# A nanobody interface on a DUF3168 protein

The binder covered a surface made of strands and adjoining loops on a DUF3168 domain-containing protein from Curtobacterium, where leucine, isoleucine and tyrosine side chains lay among polar ones. All structures and binding outcomes here were computed, and none was tested experimentally.

Target sequence: MSTTLATSDLTKLRDEITAAITAAGITAVAYLPDRLNPPLALVQPGSPYIEPSKTSRPGAVRWAIHHEVILLVAPGDKRHQTVSLDALIEDSLGALVPFGIDQVAQPYSLQIGQNGPSYFAARIQLTTTR

Starting nanobody: EVQLLESGGGLVQAGDSLRLSCAASGRIDSDYALGWFRQAPGKEREFVAAIELYYGFMYYADSVKGRFTISRDNAKNTVYLQMNSLKPEDTAIYYCAARRRSAGGPLFSPDDVDYWGQGTQVTVSS

Predicted structure:
């Protein structure tokens, strides 16, 4: 049994996460697009990205691979943003069950671009063992 | 290991602008967030602004949004805080901060910071 992660395994996992969200009807990307059209899910490596799993043994290393999914909703009044983000979280969690959901961090406002609008956002943290 | 060096503090009048710089050295990559905290006399250290290096996401405390702008120079691993329309209540020691994790609470907590700078004094007189 191989204990070595192949480069194609990381690409496949990122693609699988992105595809699962897309299959739930949510626009999902692994790179920041030139034009943001929320609602949007952004998939990025977690921190740490990869570490030995707690189930590893001498000679049988398994890898914990961490990703983050950042959910953005359109700018608008605060009540609509909150309701929209809750719905986006619910739909995304449903899609992400196979990928080892760790937590959803407290929603927050973030800005993209120096003069861009603020987006209400949430982070879903994932850990997949391979 | 990361070292953070702040500069640009000083004494100014209300309504003035200042620009703080934080030069980061050591192993900094896109897995980090860099930012600013401040501590006024008799108060706890509080979050001001941060930028995550992966996508360039920026976060601001409500008290500074619209007046302060965080930015970075990727080539120099330097983060700037442009502070406009300064008020006496902005008087504080400003600390550069770095954290390795991009995940955490909605903003930087002091408890999540991996590396601190030494601080630079900003004093805003009436």
């Amino acid at each position: 049994m191989s204990t070595t992660l192949a480069t194609s395994d990381l690409t496949k996992l990122r693609d699988e996460i992105t595809a699962a969200i897309t299959a739930a009807g949510i626009t999902a990307v692994a790179y920041l697009p030139d034009r943001l059209n929320p609602p949007l899910a952004l998939v990025q490596p977690g921190s740490p990205y990869i570490e030995p799993s707690k189930t590893s043994r001498p000679g049988a290393v398994r890898w914990a691979i961490h990703h983050e999914v950042i959910l953005l909703v359109a700018p608008g009044d605060k009540r609509h943003q909150t309701v929209s983000l809750d719905a986006l979280i619910e739909d995304s969690l449903g899609a992400l069950v196979p990928f080892g959901i760790d937590q959803v961090a407290q929603p927050y406002s973030l800005q993209i671009g120096q003069n861009g609008p603020s987006y209400f956002a949430a982070r879903i943290q994932l850990t997949t063992t391979r | 290991e990361v070292q953070l060096l702040e500069s640009g503090g000083g004494l100014v009048q209300a309504g003035d602008s200042l620009r703080l710089s934080c030069a980061a050295s050591g192993r900094i990559d896109s897995d980090y967030a860099l930012g600013w905290f401040r501590q006024a006399p008799g108060k706890e250290r509080e979050f001001v602004a941060a930028i995550e290096l992966y996508y360039g996401f920026m976060y601001y405390a409500d008290s500074v949004k619209g007046r302060f702008t965080i930015s970075r120079d990727n080539a120099k691993n330097t983060v700037y805080l442009q502070m406009n329309s300064l008020k006496p209540e902005d008087t504080a020691i400003y600390y550069c901060a770095a954290r390795r994790r991009s995940a955490g609470g909605p903003l930087f907590s002091p408890d999540d910071v991996d590396y601190w700078g030494q601080g630079t004094q900003v004093t805003v007189s009436s």

Residues are numbered sequentially along each chain, not by an antibody scheme. Each trial changed the incumbent, the best design up to that point.

## CDR2 and CDR3 across the strands

Trial 1 changed M to L at position 58 in CDR2, and G to L at 105 and P to K at 106 in CDR3. M58 paired its backbone with target Q111 and lay against target G113 and Q114. P106 rested on target Y108, while G105 had no stable partner. The model judged the variant more likely to bind, and it became the incumbent. L58 kept the backbone pairing, K106 made no lasting contact, and L105 reached target Q103. That added packing may have helped, though no change was isolated.

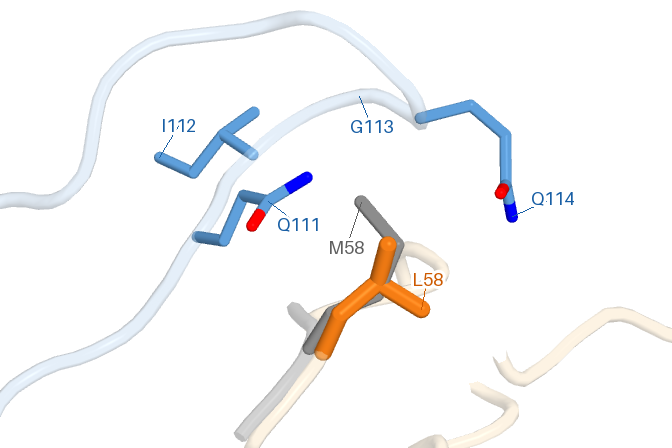
M to L at position 58 beside target Q111 to Q114, with the old side chain gray, the new one orange and target residues blue. Each close-up shows one of several predicted models, with close polar atoms joined by dashes; a bond that most other predictions lack is treated as absent in the text.

Trial 2 changed F to L at position 57, L to P at 58, R to K at 100 and L to F at 105. F57 sat among target L32, L42, I70, L110 and I112, and L58 paired with target Q111. R100 grazed target S47, and L105 touched target Q103. Predicted binding became far less likely, with no reliable placement of the binder. Leucine may have underfilled the hydrophobic patch, and proline lacks the amide hydrogen often needed for strand pairing.

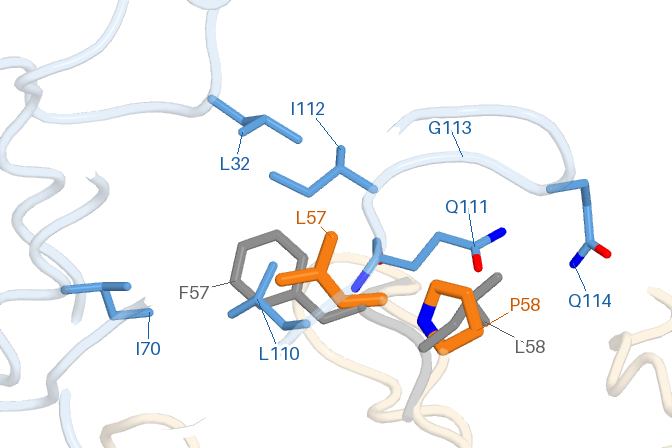
F to L at position 57 and L to P at 58, overlaid on the earlier pose near target L32, I70 and L110 to Q114.

Trial 3 changed E to D at position 52, where the glutamate formed a salt bridge with target R123. This variant was more likely to bind, by the model, and was carried forward. The shorter D52 held no steady contact, and binder Y59 lost its hydrogen bond to target R123. However, binder R101 now touched target S47 and bonded through its backbone to target R123, and the two positive charges were no longer close. Relief of that repulsion may have outweighed the lost bridge.

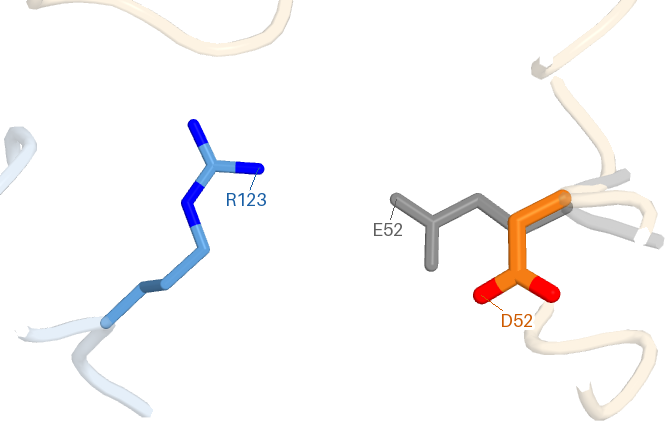
E to D at position 52, with target R123.

## The CDR3 loop and its neighbors

Trial 4 changed S to G at position 102, L to P at 107 and D to N at 112. S102 hydrogen-bonded to target S47, E68 and Q125, L107 lay against target Y108 and R123, and D112 had no regular partner. The model found the variant far less likely to bind and could not place it confidently. Lost bonds or an altered loop shape were possible causes.

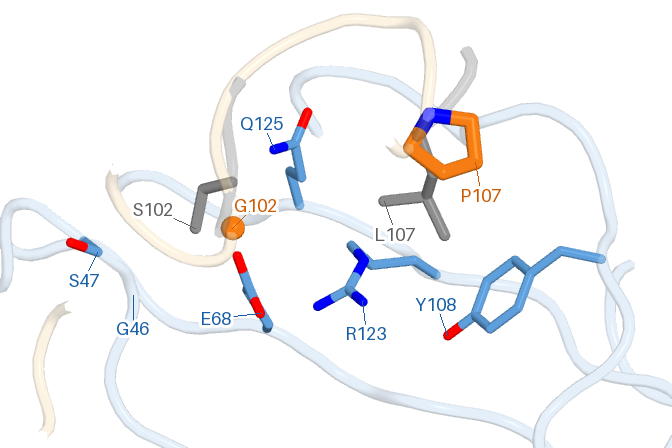
S to G at position 102 and L to P at 107, near target S47, E68, Y108, R123 and Q125.

Trial 5 again changed S to G at position 102 and L to P at 107, now with Y to Q at 55 and R to W at 99. Y55 bonded to the backbone of target L32 and touched target L42 and Q44, whereas R99 made no stable contact. Binding was more likely, by the model, making this the incumbent. Q55 hydrogen-bonded to target Q44, G102 kept the backbone bond to target Q125, and P107 rested on target Q106 and Y108. W99 stayed off the target, and binder R101 lost its bond to target R123. The glycine and proline were therefore tolerable, suggesting that trial 4 suffered from N112 or lacked compensation at 55 or 99.

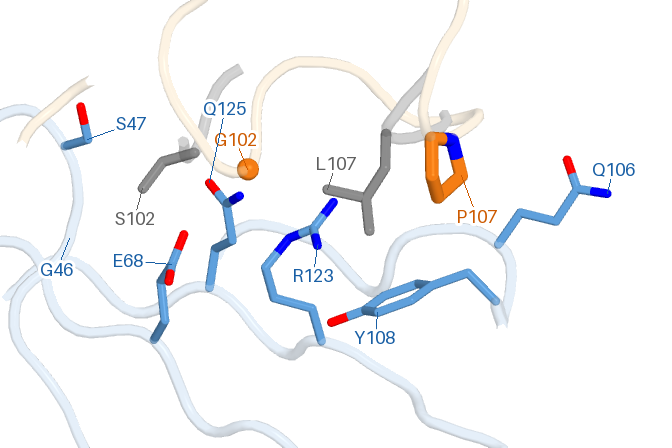
S to G at position 102 and L to P at 107, with target S47, E68, Q106, Y108, R123 and Q125.

## CDR2 along the target's strand and loop

Trial 6 changed Y to I at position 59, which lay against target Y108 and L110. The modelled likelihood of binding was essentially unchanged, and the incumbent stayed. I59 touched the same residues, so hydrophobic bulk seemed sufficient without a ring.

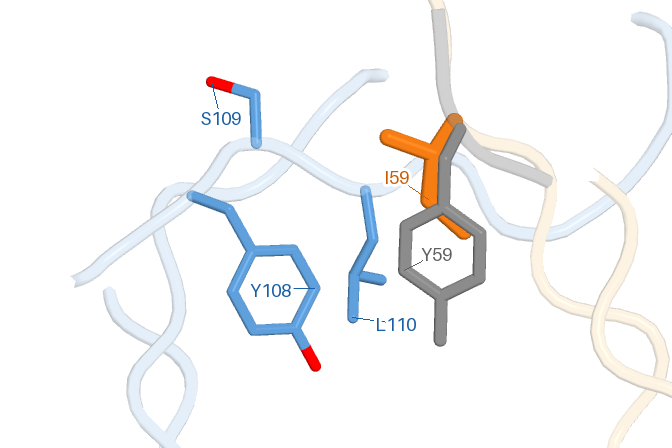
Y to I at position 59, beside target Y108, S109 and L110.

Trial 7 changed L to H at position 58, where leucine contacted target Q111 and Q114. The model rated the variant less likely to bind, and it was dropped. H58 preserved the backbone pairing but packed against target G113 instead, and binder framework residue I70 lost its backbone bond to target Q114. The polar ring probably fitted this loop less well.

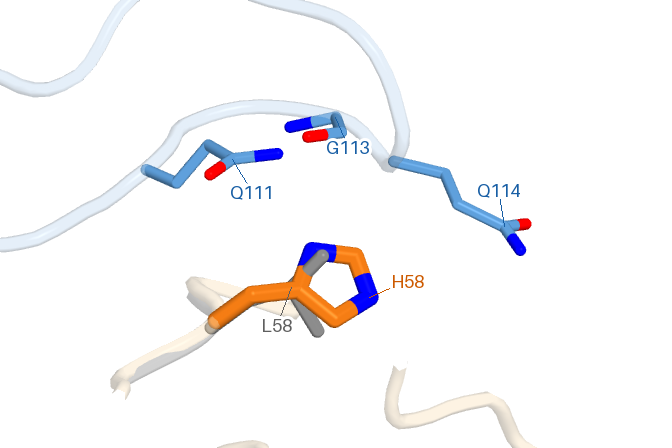
L to H at position 58, beside target Q111, G113 and Q114.

Trial 8 changed Q to E at position 55, L to I at 58, L to S at 105 and K to S at 106. Q55 bonded to target Q44, and L58 to target Q111. L105 touched target Q103 and paired with the backbone of target Q106, which K106 only brushed. The result was less likely to bind, by the model, and was set aside. I58 kept leucine's contacts, S106 met target Y108, and binder K65 bonded to target S109. But E55 merely touched target L32, and S105 only skimmed target A105 and Q106. The hydrogen bonds lost at 55 and 105 may explain the decline.

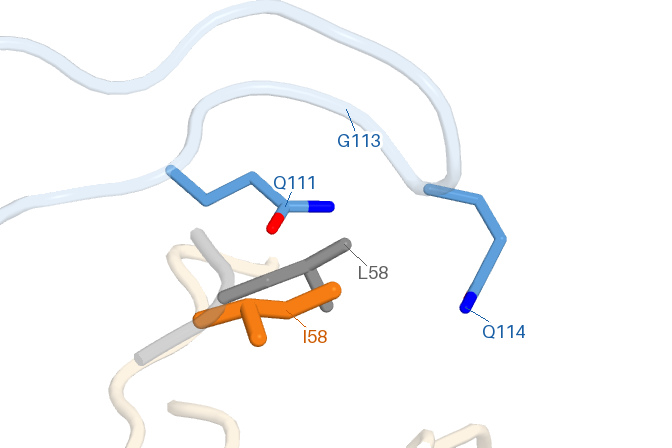
L to I at position 58, beside target Q111, G113 and Q114.

Trial 9 changed F to Y at position 57, L to I at 58 and Y to L at 59. These residues covered, respectively, the target's hydrophobic patch, its Q111 and Q114, and its Y108 and L110. The incumbent stood, as the variant was far less likely to bind in the model and had no dependable pose. Since I58 had docked before and 59 had accepted an aliphatic residue, a hydroxyl buried at 57 was the leading suspect.

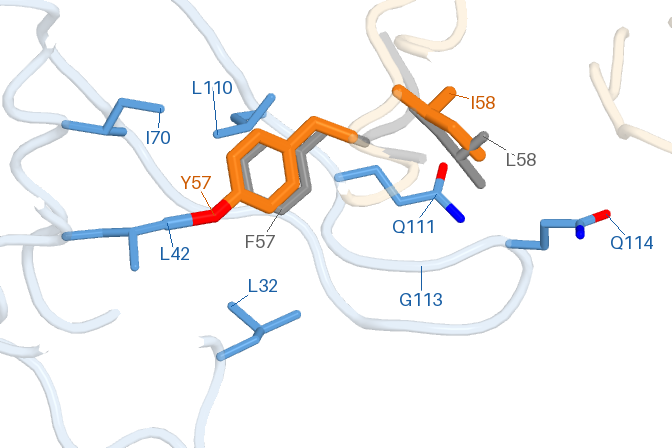
F to Y at position 57 and L to I at 58, near target L32, L42, I70, L110, Q111 and Q114.

Trial 10 changed Y to D at position 54, F to V at 57, Y to H at 59 and R to K at 100. Y54 rested on target Q44 and P45, F57 and Y59 flanked target L110, and R100 grazed target S47 and P48. No credible complex emerged, and the model considered binding far less likely. Replacing three aromatic residues with smaller or more polar ones probably removed too much packing.

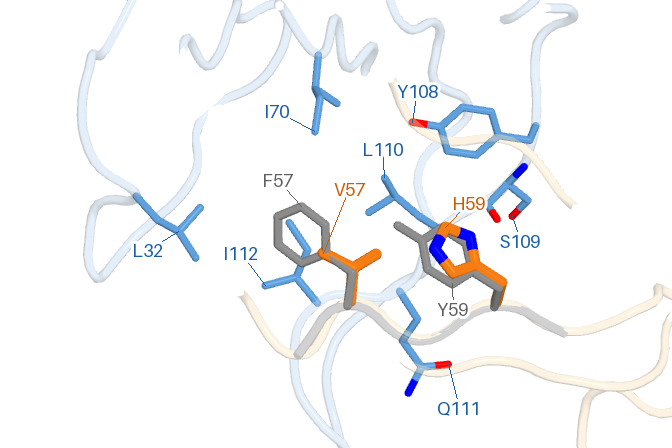
F to V at position 57 and Y to H at 59, overlaid on the earlier pose near target L32, I70 and Y108 to I112.

## Contacts across the three loops

Trial 11 changed only L to S at position 105, which touched target Q103 and paired with target Q106. By the model, binding was about as likely as before, so leucine was retained. S105 lost the side-chain packing but kept the backbone bond, and binder K65 bonded to target S109. The leucine side chain thus appeared dispensable, and serine alone did not explain trial 8.

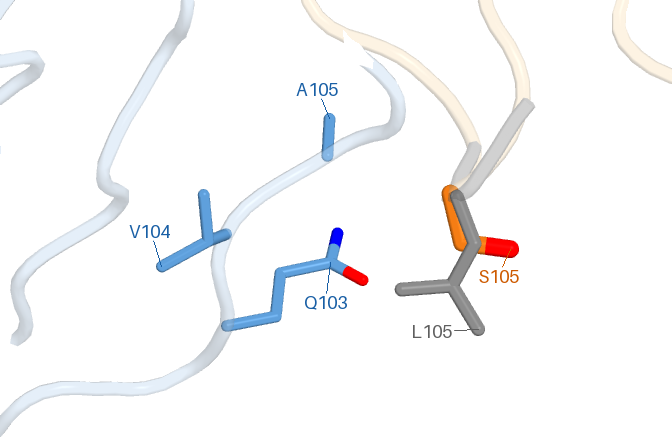
L to S at position 105, beside target Q103, V104 and A105.

Trial 12 changed D to S at position 31 in CDR1, L to S at 58, Y to F at 59 and L to F at 105. D31 lay against target S47 with a backbone hydrogen bond. The others contacted target Q111 and Q114, Y108 and L110, and Q103 and Q106, respectively. The modelled chance of binding fell sharply, leaving no trustworthy pose. Serine may have been too small at 58, or phenylalanine, also present in trial 2, too bulky at 105.

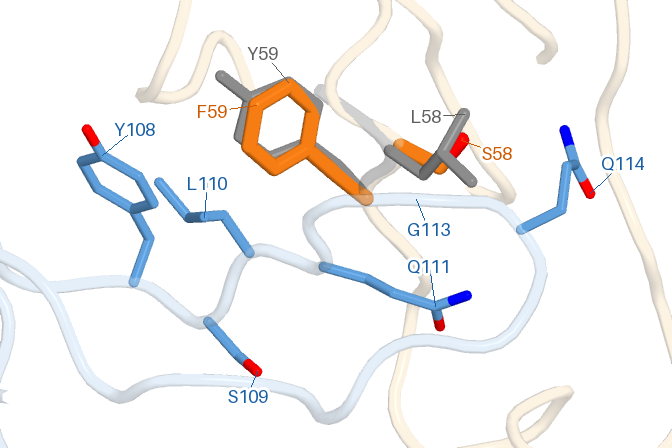
L to S at position 58 and Y to F at 59, overlaid on the earlier pose near target Y108 to Q111, G113 and Q114.

Trial 13 changed D to R at position 31, Q to F at 55, R to Y at 101 and P to L at 107. D31 bonded to target S47, Q55 to target Q44, and P107 rested on target Q106 and Y108. R101 bonded to the backbone of target P45 and formed a salt bridge with target E68. This combination was far less likely to bind, by the model, and its position was uncertain. Removing the polar anchors at 55 and 101 together was a plausible cause.

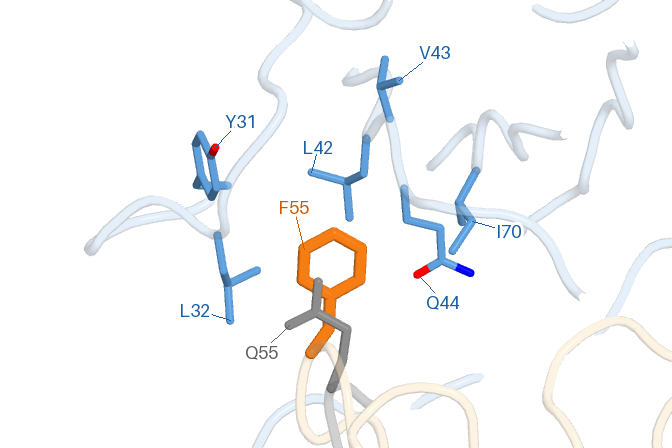
Q to F at position 55, near target Y31, L32, L42, Q44 and I70.

Trial 14 changed Y to W at position 54, which lay on target Q44 and P45. The model made binding less likely, and tyrosine stayed. W54 touched only P45, suggesting that the larger ring sat less snugly.

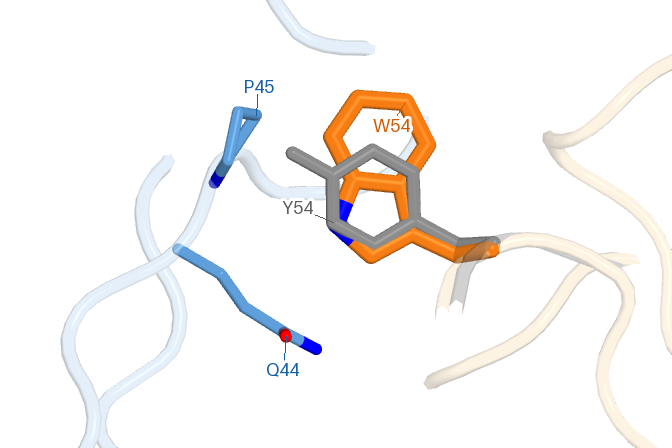
Y to W at position 54, beside target Q44 and P45.

Trial 15 changed A to T at position 33, a CDR1 residue with no stable target contact. The predicted likelihood of binding hardly moved, and the change was not kept. T33 also stayed clear of the target, and losing the backbone bond from binder D31 to target S47 had little apparent cost.

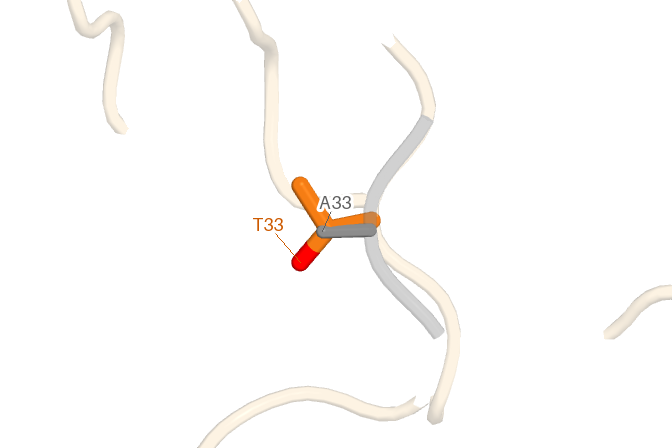
A to T at position 33, with no target residue near enough to draw.

## The interface as a whole

The best design came from trial 5 and included the changes from trials 1 and 3. It had a confidently predicted interface and was far more likely to bind than the starting nanobody, by the model.

Best design: EVQLLESGGGLVQAGDSLRLSCAASGRIDSDYALGWFRQAPGKEREFVAAIDLYQGFLYYADSVKGRFTISRDNAKNTVYLQMNSLKPEDTAIYYCAAWRRGAGLKPFSPDDVDYWGQGTQVTVSS

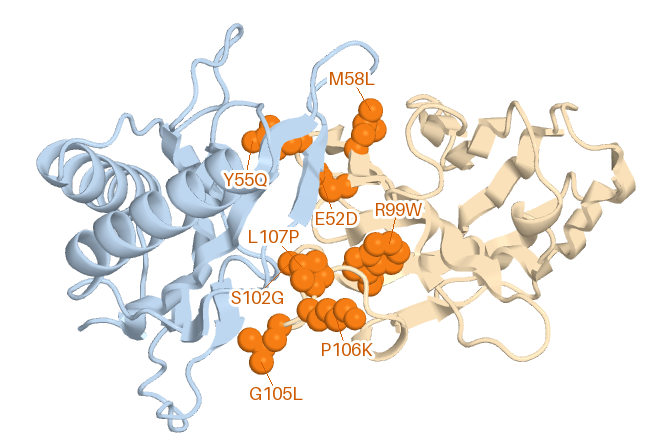
The whole complex, with the target pale blue, the binder pale orange and side chains that differ from the start as orange spheres.

The predictions favored a hydrophobic CDR2 core: F57 against target L32, L42, L110 and I112, L58 paired with the backbone of target Q111, and tyrosine or isoleucine at 59 over target Y108 and L110. Around it, Y54 covered target Q44 and P45, Q55 bonded to target Q44, and R101 paired with target E68. Aspartate was preferred to glutamate at 52, despite giving up a salt bridge. CDR3 added backbone bonds from G102 to target Q125 and from position 105, as leucine or serine, to target Q106.

The predictions argued against histidine at 58 and tryptophan at 54, each tested alone. Every variant that replaced F57 or R101, or put phenylalanine at 105, also fared very poorly, although those changes were only tested in combination.